# Fitting an antibody to a charged surface on an AlpA family regulator

How can a binder grip a surface where acidic and basic side chains lie side by side? A charge that suits one neighbor may repel the next, and burying either costs favorable contacts with water. This is the problem posed by a site of helices and loops on an AlpA family transcriptional regulator from Bradyrhizobium.

Target sequence, possibly a single domain: MSEVLYLKSAQVRARYGGASDMWIVRRMRDDGFPEPVYFGAQRFWRERDLVTWEKQQIKSPKERPARDMRRVRAAKKVVRA

Starting antibody Fv: VH: QVQLQESGPGLVAPSQSLSITCTVSGFDLDLFFVNWVRQPPGKGLEWLGMIRGSGSITYNSALKSRLSISKDNSKSQVFLKMNSLHTDDTARYYCARADPRNMKYWGQGTTVTVSS VL: DIVLTQSPASLSASVGETVTITCRASGNINNNLAWYQQKQGKSPQLLVYYADELEDGVPSRFSGSGSGTQYSLKINSLQPDDFGSYYCQHTLSPFTFGGGTKLEIK

Structure prediction before any mutation:
């Protein structure tokens, strides 16, 4: 039986280089980022769902655009502009 | 509770257009992908396309010239339009929500018959 | 576009048997493969995602395996409720389904 680890929003944002809440919203809108689970009013993510999502973002060389390094750098930016 | 329900015309003549509406509840169309899938009688599943939370769309390459997917977030509805119908387009049409990329939630489907 | 070749197209088996259905991709899909079950007259239901992850609520007698271009769904100890059609699907856009496998009672 594997242990279920839940991460709150601050931990998820830190996992992705200090990303914003809006970054999470954008990943859901375009990249299928996992839906949170609610305990009360607070959002949590299962770590295994994040791990699965991360594996799905690692594309073969055939699928990866030559300029995709801008997306990696953009994922580290504070999204307020 | 996530729910999807398709409604369509039932019977359509060849060369005409098909329009199907997927009405959703229990989730925000702004945040999730909705896929369209069809299944001809006695045959397998065929993916038609998807619309992302952002509104960007990917279509089945072989059918792209005849397909149009759109949505109205305020009505919780996703639309499929297919032009230039043939009898081979007779099928049960489904909408399904991805989570994250797998079609976990499906509607019951609606049957469309293309016949003169 | 990546083509999925699913085999066999149909399969007869008895309750209690173990069966294996295969799905071959025309290019490496990096475990981005799902398996669905469809019972006659019903919508498809997700069984397995990311090649070997079992969807919540699916019995443990179902298991997925494979990597690269070769994937399998195994059903141990078949139950009456397991008869129907099975489809693989890759989840690299644009998505494609395999041709399906009809599993019938012998």
């Amino acid at each position: 039986m594997s242990e279920v680890l839940y991460l709150k929003s601050a931990q998820v944002r830190a996992r992705y280089g200090g990303a914003s809440d809006m970054w999470i919203v954008r990943r859901m809108r375009d990249d299928g980022f996992p839906e949170p689970v609610y305990f009360g009013a607070q959002r949590f993510w299962r770590e295994r769902d994040l791990v699965t999502w991360e594996k799905q973002q690692i594309k073969s060389p055939k699928e990866r655009p030559a300029r995709d390094m801008r997306r990696v750098r953009a994922a580290k930016k504070v999204v307020r502009a | 509770q996530v729910q999807l329900q398709e409604s369509g015309p039932g019977l359509v003549a060849p060369s005409q257009s098909l329009s199907i509406t997927c009405t959703v509840s229990g989730f925000d169309l702004d945040l999730f992908f909705v896929n369209w899938v069809r299944q001809p009688p006695g045959k397998g599943l065929e993916w038609l396309g998807m619309i992302r939370g952002s509104g960007s769309i990917t279509y089945n390459s072989a059918l792209k010239s005849r397909l149009s997917i759109s949505k109205d977030n305020s009505k919780s509805q996703v639309f499929l339009k297919m032009n230039s119908l043939h009898t081979d387009d007779t099928a049960r049409y489904y909408c399904a929500r991805a989570d994250p990329r797998n079609m976990k939630y499906w509607g019951q489907g609606t049957t469309v018959t293309v016949s003169s | 576009d990546i083509v999925l070749t699913q085999s066999p197209a149909s399969l007869s088996a008895s309750v209690g048997e173990t069966v294996t259905i295969t799905c071959r991709a025309s290019g490496n899909i990096n475990n981005n493969l799902a398996w669905y079950q469809q019972k006659q007259g019903k919508s498809p239901q997700l069984l397995v995602y990311y090649a070997d992850e079992l969807e919540d609520g699916v019995p443990s007698r179902f298991s997925g395996s494979g990597s690269g271009t070769q994937y399998s769904l195994k059903i141990n100890s078949l139950q009456p409720d397991d008869f129907g059609s099975y489809y693989c699907q890759h989840t690299l856009s644009p998505f494609t389904f395999g041709g399906g496998t009809k599993l019938e009672i012998k």

Every structure and outcome here is computed, and none is measured. Antibody residues are marked HC (heavy chain) or LC (light chain) and numbered sequentially along each chain, while unmarked residues belong to the target. Each variant is compared with the baseline, the best design so far.

## 1. HC 33, HC 97 and LC 30

The first variant has lysine in place of HC Phe33, asparagine in place of HC Arg97, and methionine in place of LC Asn30. The phenylalanine rests against Asp30 and Asp31, the arginine forms a salt bridge with Glu35, and the asparagine grazes Ile58 and Lys59.

It ranks far worse, with no reliable pose. Lysine might suit the aspartates, but probably cannot repay the loss of both a ring and a salt bridge.

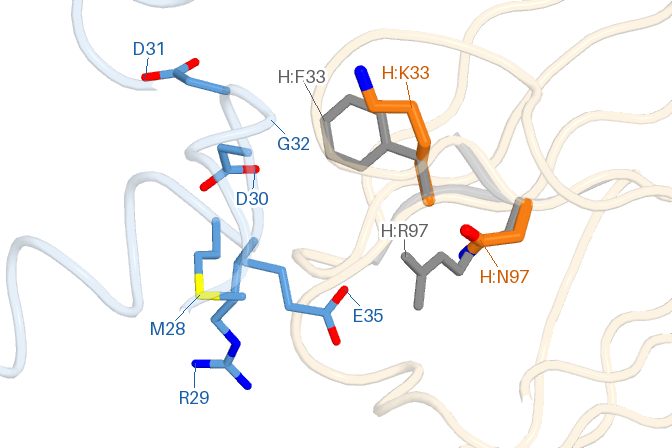
HC Phe33Lys and Arg97Asn, overlaid on the baseline pose near Asp30, Asp31 and Glu35, with old side chains gray, new ones orange and target residues blue. Throughout, dashed lines are the polar contacts of just the one model drawn; a bond that most other predictions lack is treated as absent in the text.

## 2. HC 33, HC 52 and LC 32

Next come arginine in place of HC Phe33, tyrosine in place of HC Arg52, which lies against Asp30, and tyrosine in place of LC Asn32, which brushes Gln56.

The modelled interaction gets much weaker, and its geometry is uncertain. Exchanging ring and charge may spoil the fit around Asp30.

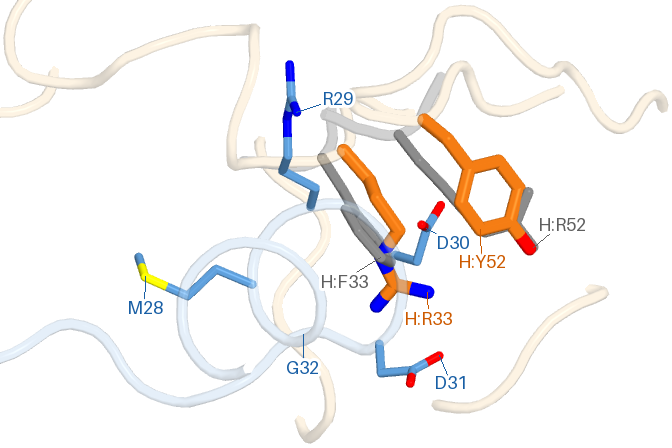
HC Phe33Arg and Arg52Tyr, overlaid on the baseline pose near Asp30 and Asp31.

## 3. HC 31, HC 53 and LC 56

This variant puts isoleucine in place of HC Leu31, alanine in place of HC Gly53, and lysine in place of LC Asp56. The originals respectively contact Met28, hydrogen-bond to Arg29 backbone to backbone, and pair with Arg46 and Arg48.

These edits are predicted to destabilize the complex greatly, leaving no dependable pose. Lysine facing two arginines is a likely cause, and alanine may crowd the backbone contact.

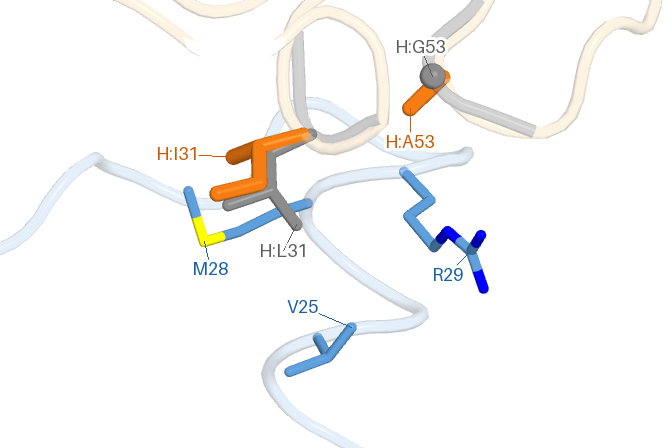
HC Leu31Ile and Gly53Ala, overlaid on the baseline pose near Met28 and Arg29.

## 4. HC 30, HC 32 and HC 101

Here we have alanine in place of HC Asp30, histidine in place of HC Phe32, and asparagine in place of HC Arg101. The aspartate makes a salt bridge and a backbone hydrogen bond with Arg29, the ring meets Met28 and Glu35, and the arginine skims Gln56 and Gln57.

The variant ranks lower and cannot be placed confidently. Histidine, smaller and more polar, may cover Met28 less well.

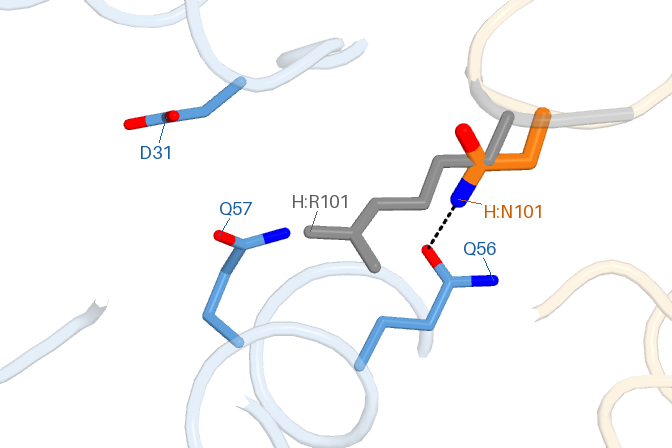
HC Arg101Asn near Asp31, Gln56 and Gln57.

## 5. HC 54 and HC 100

The edits are tyrosine in place of HC Ser54, which hydrogen-bonds to Asp30 and the Arg29 backbone, and glutamine in place of HC Pro100, which sits against Gly32.

Together they are expected to reduce affinity. The pose is unresolved, but tyrosine may be too long to reproduce serine's close bond to Asp30.

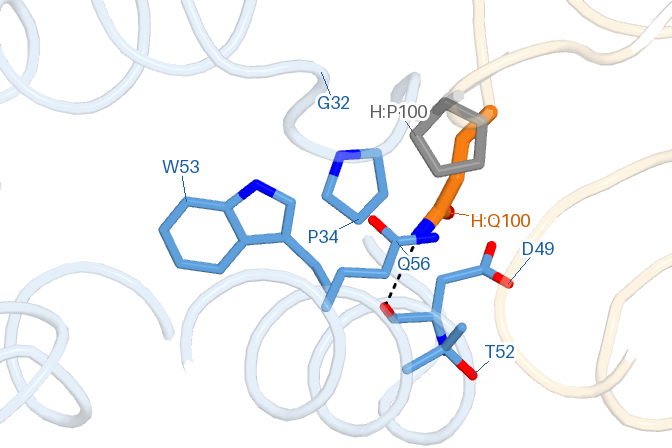
HC Pro100Gln near Gly32, Pro34 and Trp53.

## 6. HC 32, HC 33 and LC 56

This set has histidine in place of HC Phe32, tyrosine in place of HC Phe33, and glutamate in place of LC Asp56. The rings cover Met28, Glu35, Asp30 and Asp31, while the aspartate engages Arg46 and Arg48.

Conservative as it looks, the variant ranks far lower and has no clear pose. The original contacts do not reveal which edit is responsible.

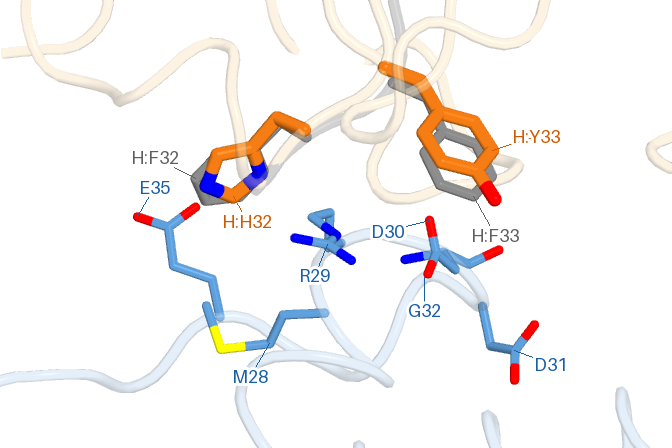
HC Phe33Tyr and Phe32His near Met28, Asp30, Asp31 and Glu35.

## 7. HC 33, HC 54 and HC 97

Tyrosine in place of HC Phe33 now accompanies glutamine in place of HC Ser54 and serine in place of HC Arg97. The old residues touch Arg29, Asp30, Asp31 and Glu35.

A much weaker modelled interaction results, without a trustworthy pose. Serine cannot keep the salt bridge to Glu35, which plausibly contributes.

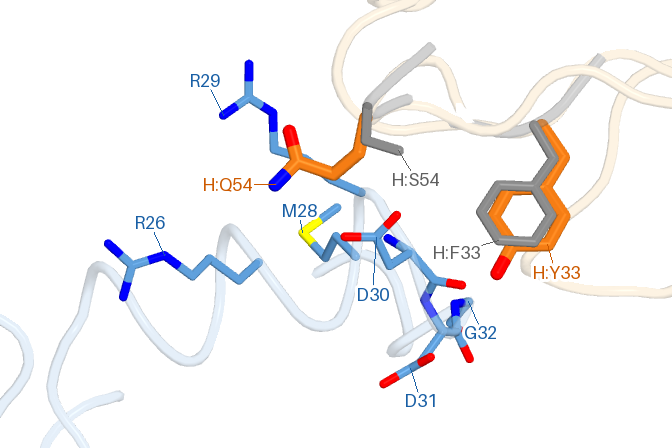
HC Phe33Tyr and Ser54Gln, overlaid on the baseline pose near Arg29, Asp30 and Asp31.

## 8. HC 52 and LC 92

Consider lysine in place of HC Arg52, which leans on Asp30, with tyrosine in place of LC Leu92, which only grazes Glu63.

This variant ranks far better and becomes the baseline. Lysine stays against Asp30 and adds a hydrogen bond to its backbone. Tyrosine lies on Pro61 and bonds to the Lys59 backbone. Both seem to reach backbone atoms their predecessors miss, so either could explain the gain.

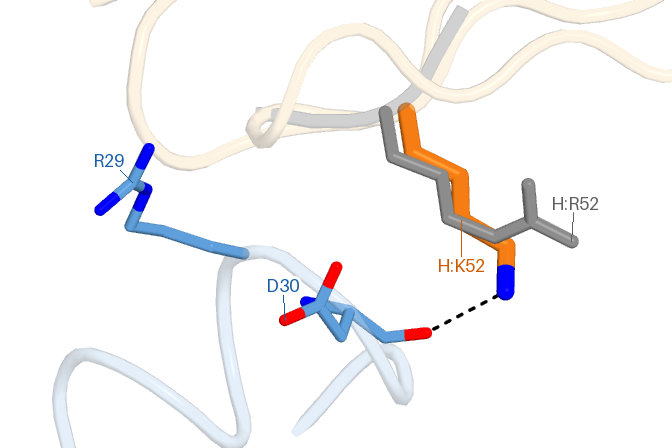
HC Arg52Lys near Arg29 and Asp30.

## 9. HC 31, LC 56 and LC 92

We now have glycine in place of HC Leu31, arginine in place of LC Asp56, and leucine in place of LC Tyr92. The outgoing residues contact Met28, the Arg46 and Arg48 pair, and Lys59 and Pro61, respectively.

A large drop in affinity is expected, and no pose is convincing. Glycine offers Met28 no side chain, arginine probably repels its neighbors, and leucine lacks tyrosine's hydroxyl.

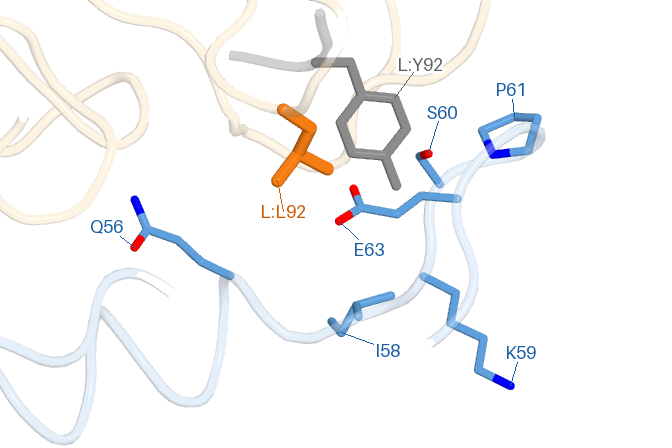
LC Tyr92Leu near Lys59, Pro61 and Glu63.

## 10. HC 52, HC 54 and LC 50

This variant carries glutamine in place of HC Lys52, glycine in place of HC Ser54, and serine in place of LC Tyr50. The lysine and serine hold Asp30, the serine also meets Arg29, and the tyrosine spans Thr52, Lys55 and Gln56.

It ranks much worse, with an uncertain pose. Removing a charge, a hydroxyl and a ring probably loosens two separate patches.

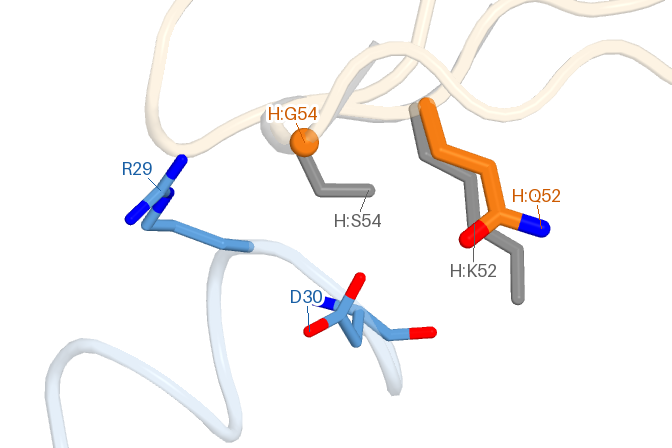
HC Lys52Gln and Ser54Gly, overlaid on the baseline pose near Arg29 and Asp30.

## 11. HC 53 and HC 101

Next are glutamine in place of HC Gly53, backbone partner of Arg29, and leucine in place of HC Arg101, which brushes Gln56.

The pair is predicted to destabilize the complex severely, and the pose is undetermined. There may be no room for a side chain where the two backbones meet.

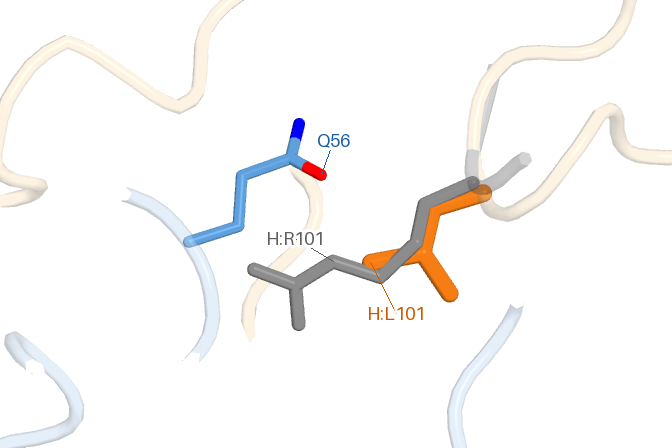
HC Arg101Leu, overlaid on the baseline pose near Gln56.

## 12. HC 30, HC 100 and LC 94

Here the edits are threonine in place of HC Asp30, leucine in place of HC Pro100, and glutamate in place of LC Pro94. The aspartate pairs with Arg29, the HC proline now only skims Gly32 and Gln56, and the LC proline has no lasting contact.

The combination is expected to enhance affinity, and all three edits carry forward. Leucine nestles against Pro34, Asp49 and Trp53, with a backbone hydrogen bond to Gln56. This largely nonpolar packing may outweigh the lost salt bridge, as threonine hardly reaches Arg29 and glutamate finds no steady partner.

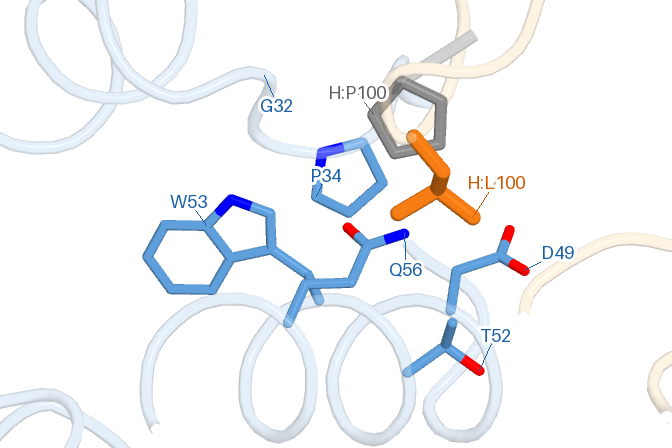
HC Pro100Leu near Pro34, Asp49, Trp53 and Gln56.

## 13. HC 30, HC 97 and HC 101

This set puts isoleucine in place of HC Thr30, tyrosine in place of HC Arg97, and leucine in place of HC Arg101. The originals respectively graze Arg29, pair with Glu35, and sit near the like-charged Lys59.

The modelled interaction weakens sharply. Isoleucine still only grazes Arg29, leucine brushes Gly32 and Gln56, and tyrosine hydrogen-bonds to Glu35. That neutral bond seems a poor substitute for the salt bridge, even with the repulsion near Lys59 gone.

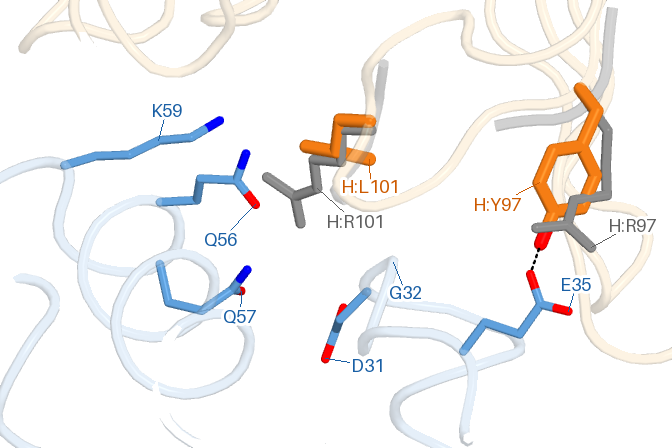
HC Arg101Leu and Arg97Tyr near Gly32, Glu35, Gln56 and Lys59.

## 14. HC 53 and HC 97

Take valine in place of HC Gly53, beside the Arg29 backbone, and phenylalanine in place of HC Arg97, the partner of Glu35.

The variant ranks far lower and yields no reliable pose. Branched valine probably crowds the backbone, while phenylalanine cannot balance Glu35's charge.

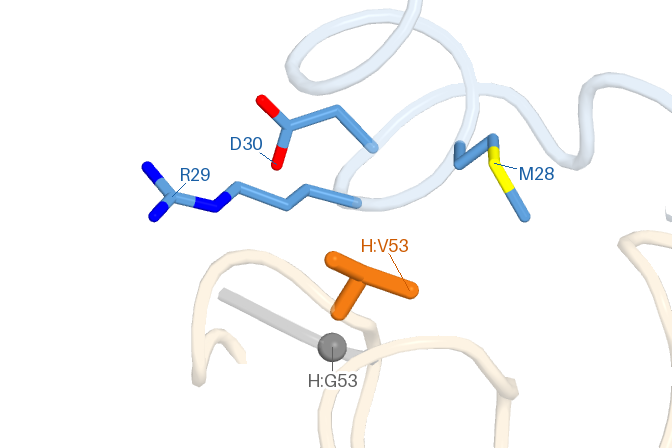
HC Gly53Val, overlaid on the baseline pose near Met28, Arg29 and Asp30.

## 15. HC 33 and LC 50

This variant has glycine in place of HC Phe33, which covers Asp30, Asp31 and Gly32, and histidine in place of LC Tyr50, which covers Thr52, Lys55 and Gln56.

The edits are expected to reduce affinity substantially. Glycine makes no steady contact, and histidine keeps Thr52 and Lys55 but loses Gln56. The shrunken packing surface is the likely reason.

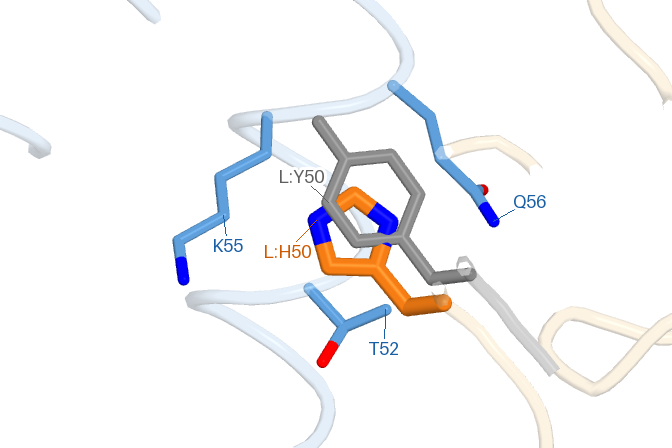
LC Tyr50His near Thr52, Lys55 and Gln56.

## 16. HC 32, HC 56 and LC 53

Here we have tyrosine in place of HC Phe32, lysine in place of HC Ser56, and leucine in place of LC Glu53. The ring meets Met28 and Glu35, the serine has no steady partner, and the glutamate just reaches Thr52.

The variant ranks higher and becomes the baseline. Tyrosine keeps the ring's contacts, lysine forms a salt bridge with Asp30, and leucine lies against Arg48. Elsewhere, HC Lys104 pairs with Glu35, while LC Asp56 loses Arg48 and LC Tyr92 loses Lys59. Better charge matching at Asp30 and Glu35 may explain the net gain.

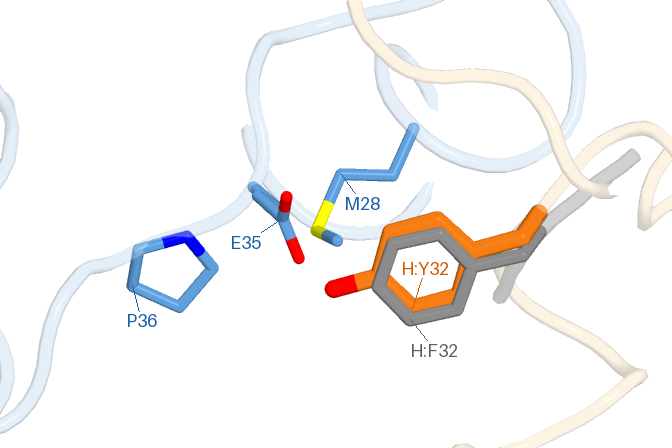
HC Phe32Tyr near Met28, Glu35 and Pro36.

## What this target wants

Variant 16 is the best design overall, ranking far above the start with a confidently predicted interface. It carries the edits of variants 8, 12 and 16.

Final sequence: VH: QVQLQESGPGLVAPSQSLSITCTVSGFDLTLYFVNWVRQPPGKGLEWLGMIKGSGKITYNSALKSRLSISKDNSKSQVFLKMNSLHTDDTARYYCARADLRNMKYWGQGTTVTVSS VL: DIVLTQSPASLSASVGETVTITCRASGNINNNLAWYQQKQGKSPQLLVYYADLLEDGVPSRFSGSGSGTQYSLKINSLQPDDFGSYYCQHTYSEFTFGGGTKLEIK

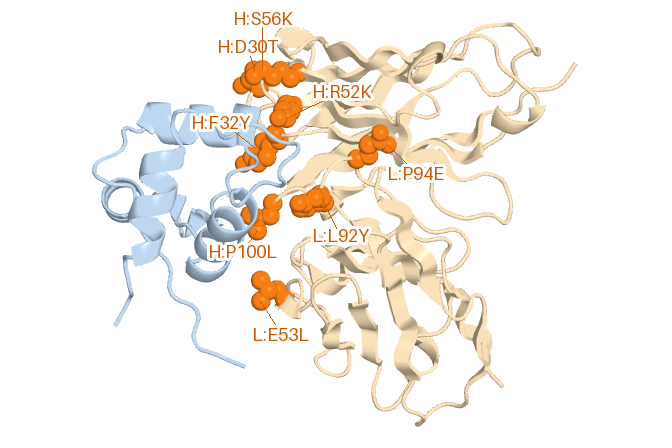
The final complex, with the target pale blue, the binder pale orange and side chains that differ from the start as orange spheres.

Since edits always come in groups, preferences at single positions are inferences. The predictions favor positive charge toward the acidic patch: HC Lys52 and Lys56 at Asp30, and HC Arg97 and Lys104 at Glu35. Toward basic Arg46, they favor aspartate at LC 56. Small residues suit the close approach to Arg29, with HC Gly53 and Ser54 bonding to its backbone and the serine also holding Asp30.

For packing, they favor HC Leu31 and a full-sized ring at HC 32 over Met28, HC Phe33 across Asp30 to Gly32, and HC Leu100 against Pro34 and Trp53. LC Tyr50 covers Thr52, Lys55 and Gln56, while LC Leu53 and Tyr49 meet Arg48.

The predictions disfavor variants that add a side chain at HC 53, replace HC Phe33, neutralize HC 97, shrink LC Tyr50 or put positive charge at LC 56. Not every salt bridge appears essential, however: the design advances despite losing the one from HC Asp30 to Arg29.